Q: How does a binder grip a surface where aromatic and aliphatic side chains lie right beside charged ones? It has to cover the greasy parts without stranding the charges. That is the problem at this site on a putative quinol monooxygenase from Pseudonocardia sp., and the binder is a 112-residue nanobody.

The target: MFDSPTPPTLLAKLTALPGKDNEVAALLAELAQEVRAEPGNVVFTVHRLRDDQNVFLVYEVYEDEHAFRAHMSTTHGLTFNERIETLVEGGASQLTWLTSNDT

The starting nanobody: EVQLVESGGGLVQAGGSLRLSCVASGITLRYSFLAWYRQPPGNERDWVATIYVKQPEYADSVKGRFTVSRDNAKNTLYLQMNSLEPEDTATYYCWDFNSGIWGQGTLVTVSS

The two are predicted to dock like this:
Amino acid sequence: MFDSPTPPTLLAKLTALPGKDNEVAALLAELAQEVRAEPGNVVFTVHRLRDDQNVFLVYEVYEDEHAFRAHMSTTHGLTFNERIETLVEGGASQLTWLTSNDT
Amino acid sequence: EVQLVESGGGLVQAGGSLRLSCVASGITLRYSFLAWYRQPPGNERDWVATIYVKQPEYADSVKGRFTVSRDNAKNTLYLQMNSLEPEDTATYYCWDFNSGIWGQGTLVTVSS
Repeated sequence: MFDSPTPPTLLAKLTALPGKDNEVAALLAELAQEVRAEPGNVVFTVHRLRDDQNVFLVYEVYEDEHAFRAHMSTTHGLTFNERIETLVEGGASQLTWLTSNDT
Repeated sequence: EVQLVESGGGLVQAGGSLRLSCVASGITLRYSFLAWYRQPPGNERDWVATIYVKQPEYADSVKGRFTVSRDNAKNTLYLQMNSLEPEDTATYYCWDFNSGIWGQGTLVTVSS
């Protein structure tokens, strides 16, 4: 998984627990500002399903594995993870790794 | 300073079970990508399983026989290995992607 030469690319899904969608939205907005300031982050865009406001999808791209490792160790990322533990299904984002179809 | 220490390896008959442990110190593993790899004698290191929080993934060769899990209170990663076969013989390593650190390994020998 982590031996790929391609830029790490993933879709993170968060499903807010009932009544927690606005709180999750606010936390993701704060996180997005911090992540986009990371030197190695290429893309960090946050979306909600149109027909289910509890479901958030975040598209993320990092320059390389080193950049993604740095992202995973940030204080803002660790703080976000702690805050969502009681707010989303499973207590964490559900990750799907992607391969580009454009290259 | 991050340290990862594996234990639980040993000699076991085919069809048997072992539970490997990997204890971390100097860092919390709570939000890390954690993995088990194995290196059979004379071969390259092969991926076995990864866990992110409660989201495990497995190599095809071990699906249904091995279970990766974690205990955040003990800062420990586990690998439950069932239905062991001689081809599972290897040194097993734990790996923390976030720090890039490997354990020193624990030897598993499966005899027929």

A: The site spans helices, a strand and loops, including the target's N-terminus. All structures and outcomes here are computed predictions, untested by experiment. Numbering runs sequentially along each chain, not by an antibody scheme. Each step makes one replacement in the reference, the best nanobody so far, and is judged against it.

Q: I only have budget for variants that improve binding. Does N98→V qualify?

A: It doesn't; predicted binding drops steeply. N98, in the binder's CDR3, only grazes target R69, M72 and S73, yet with valine the nanobody has no reliable placement. Such faint contacts don't explain the loss. A β-branched side chain may suit the loop's shape poorly.

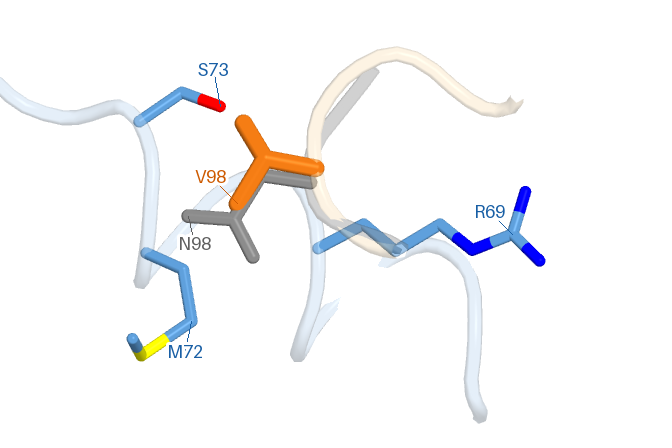
N98→V near target R69, M72 and S73, with the old side chain gray, the new one orange and target residues blue. These views use one predicted model apiece and draw its polar contacts as dashes; the text counts only contacts that most of the models share.

Q: Is Y52→F likely to make the binder stickier?

A: No, it is predicted to be far less sticky. Y52 in CDR2 rests against target M72 and L95. Phenylalanine keeps the ring and lacks only the hydroxyl, but the binding mode becomes uncertain, which suggests that the ring alone is not enough.

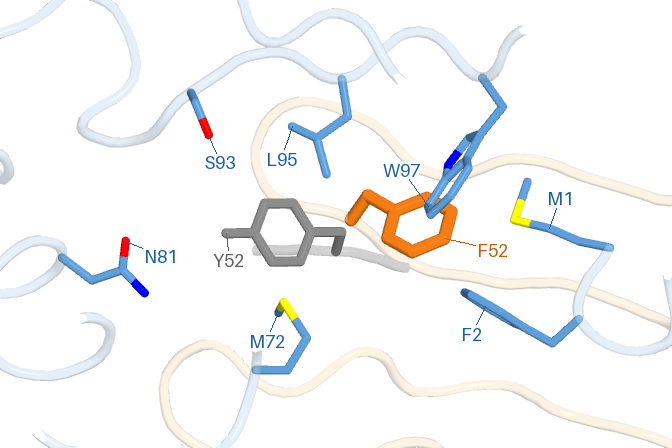
Y52→F laid onto the earlier design's pose, near target M72, N81, S93 and L95.

Q: Suppose someone swaps in Y52→I. Is that an upgrade?

A: No, a large predicted downgrade. Isoleucine is hydrophobic, like target M72 and L95, but no convincing complex emerges. A short, branched side chain probably cannot reproduce tyrosine's reach and flat face.

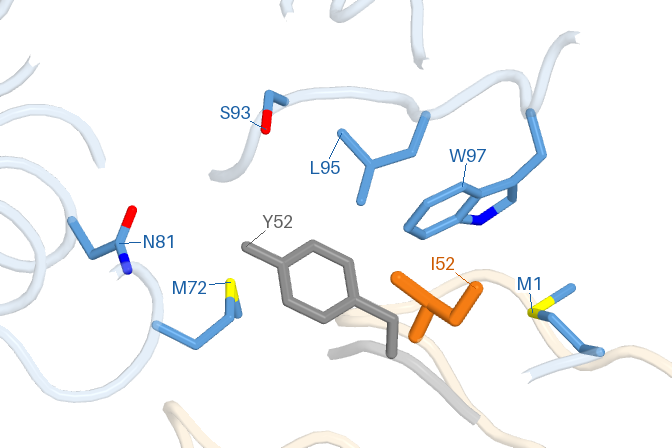
Y52→I laid onto the earlier design's pose, near target M72, L95 and W97.

Q: True or false: Y52→G costs the binder some of its binding.

A: True, much of the predicted binding is lost. Glycine leaves no side chain to meet target M72 and L95, and it may also loosen CDR2. The nanobody no longer settles in a clear position.

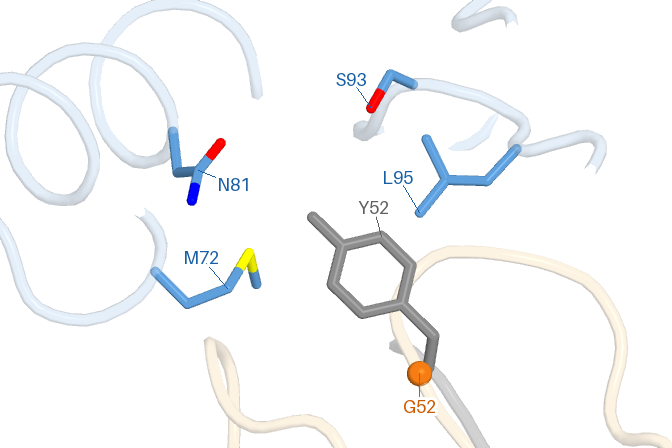
Y52→G laid onto the earlier design's pose, with target M72, N81, S93 and L95.

Q: Is binding preserved with F97→I?

A: No, it is greatly reduced in the prediction. F97 in CDR3 nestles among target F2, E65, F68 and R69, and its backbone hydrogen-bonds to R69. With isoleucine the docking is uncertain. The likely missing piece is a broad ring to lay against the target's phenylalanines.

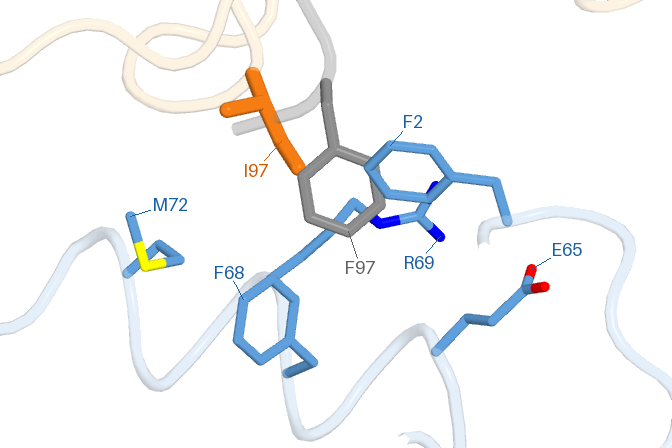
F97→I among target F2, E65, F68, R69 and M72.

Q: Does Y52→M earn a place in my budget?

A: It doesn't; computed binding falls a long way. Methionine is long and flexible enough that it might reach target M72 and L95, but it gives no dependable pose. Hydrophobic bulk seems insufficient here, and the starting design is still the reference.

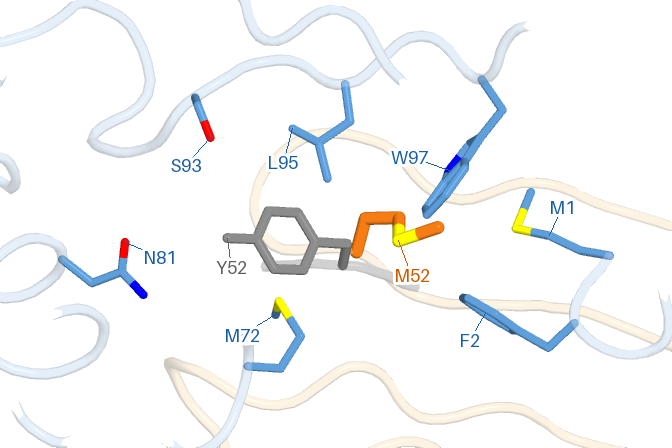
Y52→M laid onto the earlier design's pose, near target F2, M72, L95 and W97.

Q: Is R30→K likely to make the binder stickier?

A: Yes, it is predicted to be stickier, and it becomes the reference. Arginine at this CDR1 position forms a salt bridge with target E85, and so does lysine. The contacts therefore don't explain the gain, though the smaller charged tip may fit more easily.

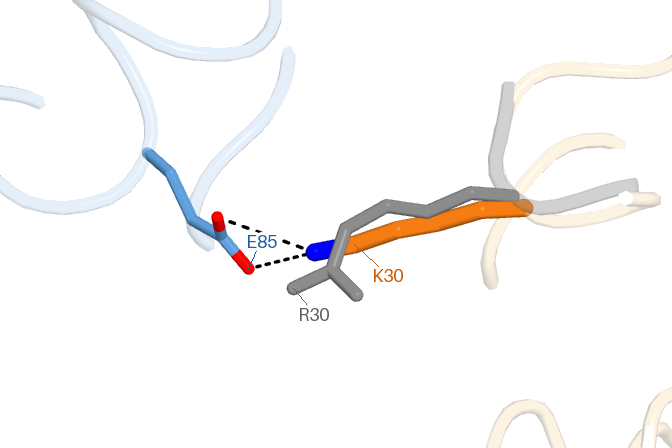
R30→K beside target E85.

Q: Would F33→G be an upgrade?

A: No, a severe downgrade in the model. F33 in CDR1 touches a hydrophobic patch made of target M1, F2, F68, M72, L95 and W97. With glycine no trustworthy complex forms, plausibly because it leaves a cavity or makes the backbone too flexible.

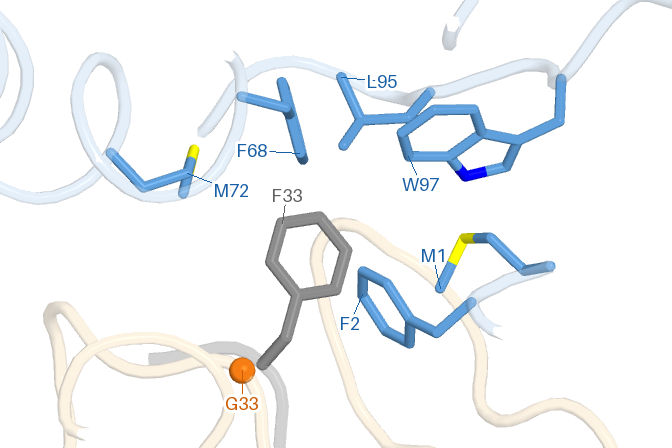
F33→G laid onto the earlier design's pose, with target M1, F2, F68, M72, L95 and W97.

Q: True or false: Y31→K gives up some binding.

A: True, predicted binding is lost. In the reference, Y31 of CDR1 lies along target L78, N81 and E82, whereas lysine merely brushes target E85. Binder K30 also loses its salt bridge to E85, and binder F33 parts from target F2 and W97. New contacts, from binder Y37 to target E65 and binder W47 to target M1, don't make up for it. Covering this helix seems worth more than another positive charge.

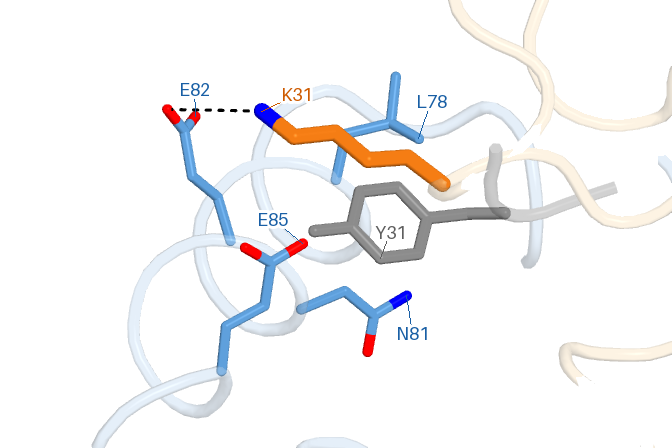
Y31→K near target L78, N81, E82 and E85.

Q: Is binding preserved with G100→D?

A: Preserved and improved, by the prediction, so D100 joins K30 in the reference. The glycine in CDR3 hardly reaches target R69. Aspartate lies against that arginine and forms a salt bridge with it, and this charge pairing is the likely source of the gain.

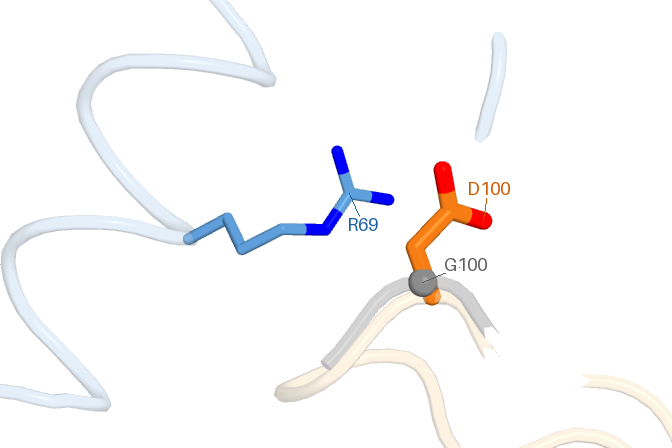
G100→D beside target R69.

Q: Does K30→I qualify as an improvement?

A: It doesn't; predicted binding is flat, and lysine stays. Isoleucine gives up the salt bridge to target E85 and finds no lasting contact, while binder Y31 loses touch with target E82. That so little changes suggests the bridge contributes little, as is common for charge pairs exposed to water.

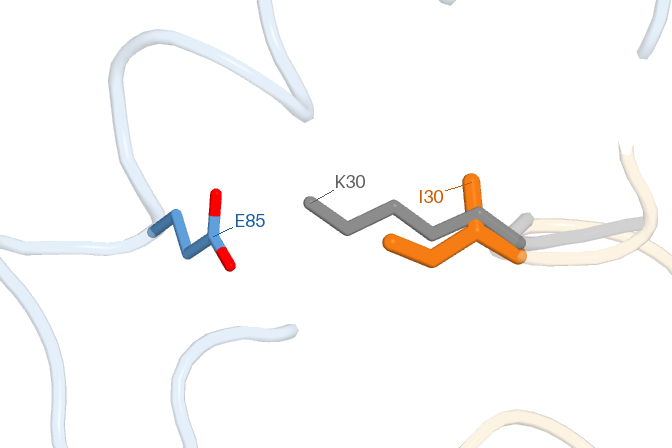
K30→I beside target E85.

Q: Is F33→L likely to make the binder stickier?

A: Yes, stickier in the model, and the replacement is carried forward. Phenylalanine touches target F2, F68, M72, L95 and W97, while leucine keeps only F2. Meanwhile binder N98 settles against target M72. Taken with the glycine step, this suggests that the position needs some hydrophobic bulk, but that a smaller side chain than phenylalanine lets its neighbours seat better.

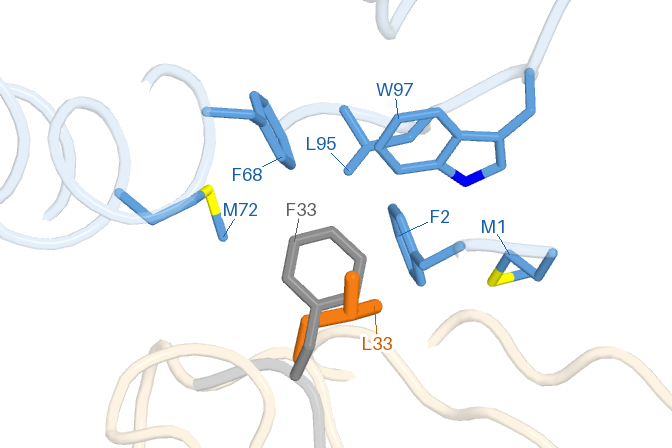
F33→L among target M1, F2, F68, M72, L95 and W97.

Q: Suppose Y52→F goes into this newer reference. Is it an upgrade there?

A: No, a predicted downgrade, though this time the complex stays defined. Phenylalanine meets target M72 and L95 as tyrosine does, and binder N98 gains a hydrogen bond to the backbone of M72. The hydroxyl again seems to matter, but it has no evident partner on the target, so the contacts don't say why.

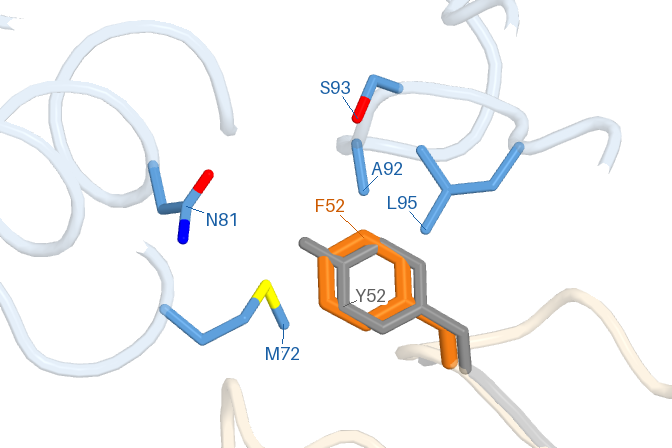
Y52→F near target M72, N81, A92, S93 and L95.

Q: True or false: V53→Y costs some binding.

A: False; predicted binding is retained at about the same level, and the reference keeps valine. V53 in CDR2 touches target A92. Tyrosine extends to target G91 and E85 as well, hydrogen-bonding to the glutamate, but binder Q55 loses its packing against target L95. The gains and the loss may cancel.

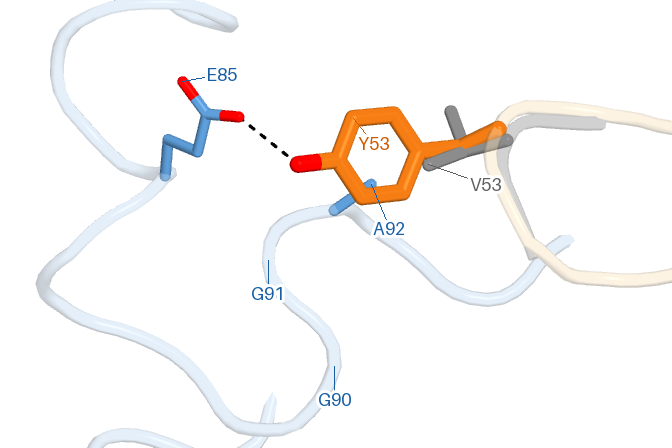
V53→Y near target E85, G90, G91 and A92.

Q: Is binding preserved with N98→E?

A: No, it is sharply reduced in the model. Asparagine now rests on target M72, whereas glutamate lies against target S73, and binder L33 and F97 pick up contact with M72. These shifts don't account for so large a loss. A negative charge close to binder D100 may be unwelcome, but neutral valine also fares badly, so the loop may depend on asparagine itself.

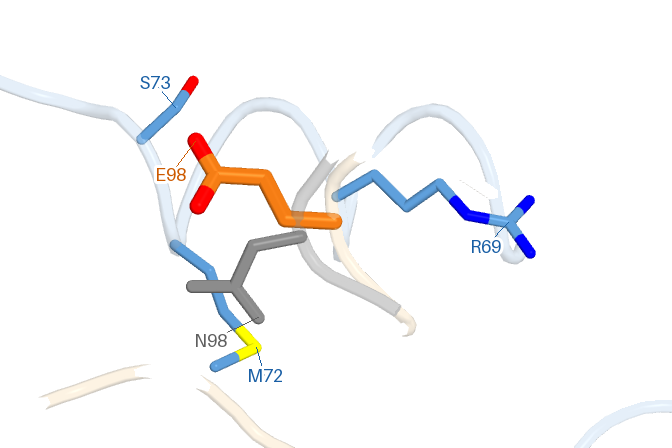
N98→E near target R69, M72 and S73.

Q: Is S32→Q worth a share of the budget?

A: It isn't; computed binding stays about level, so serine remains. Neither side chain at this CDR1 position keeps in touch with the target. Elsewhere, binder W47 meets target M1, and binder N98 trades its packing against target M72 for a hydrogen bond to that residue's backbone, with no apparent net benefit.

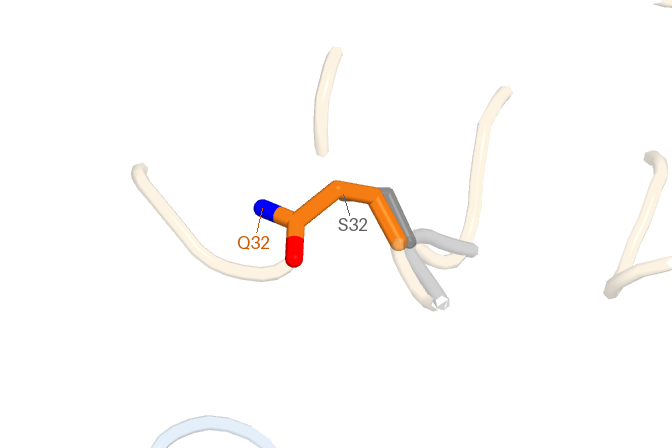
S32→Q, with no target residue close enough to be drawn.

Q: Is Y52→S likely to make the binder stickier?

A: No, it is expected to be much less sticky. Serine offers a hydroxyl but lacks the ring that meets target M72 and L95, and the nanobody's placement becomes unreliable. Together with the other replacements here, this suggests that both the ring and the hydroxyl at its tip matter.

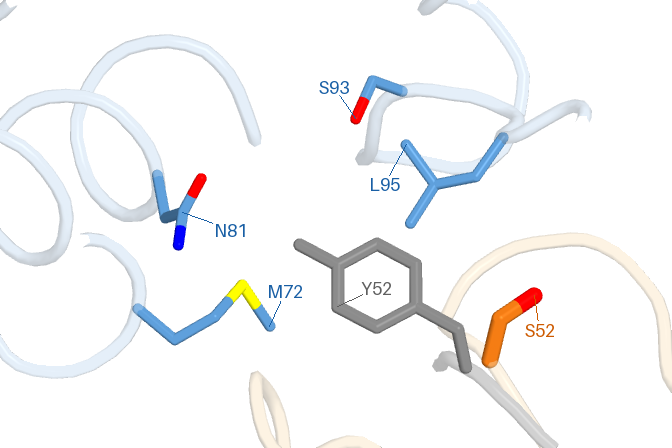
Y52→S laid onto the earlier design's pose, with target M72, N81, S93 and L95.

Q: Suppose someone swaps in F97→Y. Is that an upgrade?

A: No, a predicted downgrade, so phenylalanine stays. Tyrosine still lies against target F2, F68 and R69 and keeps the backbone hydrogen bond to R69. Packing against target E65 gives way to hydrogen bonds with its side chain and backbone, and binder T50 reaches target F2. The new bonds may not repay the cost of taking the hydroxyl out of water.

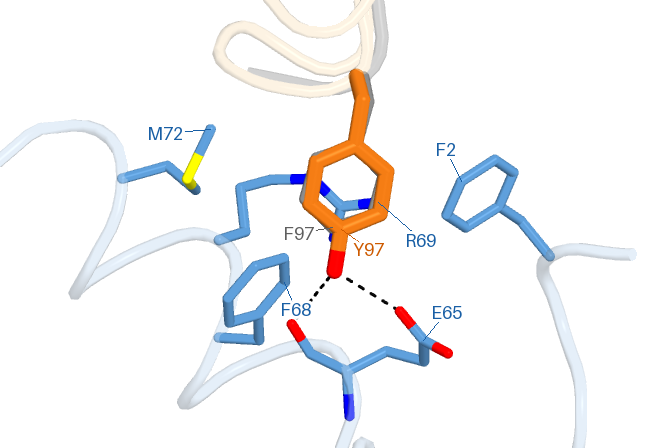
F97→Y among target F2, E65, F68, R69 and M72.

Q: Which design comes out best overall?

A: The one carrying R30→K/F33→L/G100→D. It is predicted to bind far better than the start, with a confidently modelled interface.

Its sequence: EVQLVESGGGLVQAGGSLRLSCVASGITLKYSLLAWYRQPPGNERDWVATIYVKQPEYADSVKGRFTVSRDNAKNTLYLQMNSLEPEDTATYYCWDFNSDIWGQGTLVTVSS

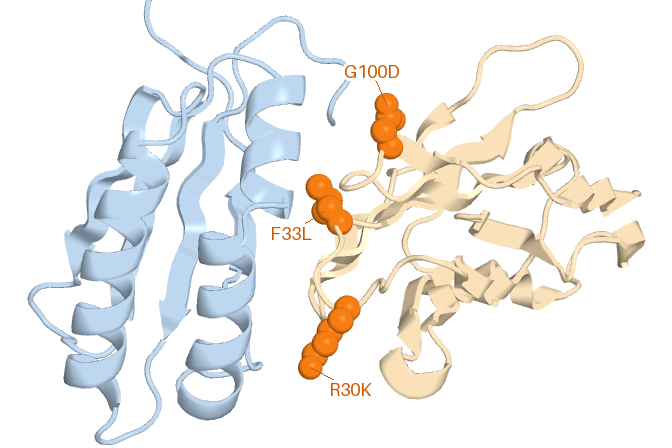
The whole final complex, with the target pale blue, the binder pale orange and the side chains from R30→K/F33→L/G100→D as orange spheres.

Q: So what does this target want from a binder?

A: The predictions favor a closely fitted hydrophobic centre. Binder position 52 wants tyrosine against target M72 and L95, and every alternative tried does worse. Position 97 wants phenylalanine against target F2 and F68, in preference to isoleucine or tyrosine. At position 33, leucine beats phenylalanine despite touching less, while glycine is far too little.

Around that centre, they favor binder D100 paired with target R69, binder N98 beside target M72, and binder Y31 along target L78 and N81. Lysine is preferred to arginine at binder position 30, although its salt bridge to target E85 appears dispensable. Binder positions 32 and 53 tolerate the larger residues tried, without gain. Binder T50, Q55 and W95 also touch the target, but no step tests them.

The predictions argue against removing the rings at binder positions 31, 52 and 97, and against treating a lightly touching residue such as N98 as free to change. Nor do they reward extra contacts or hydrogen bonds for their own sake: here, a side chain's fit seems to count for more than how much it touches.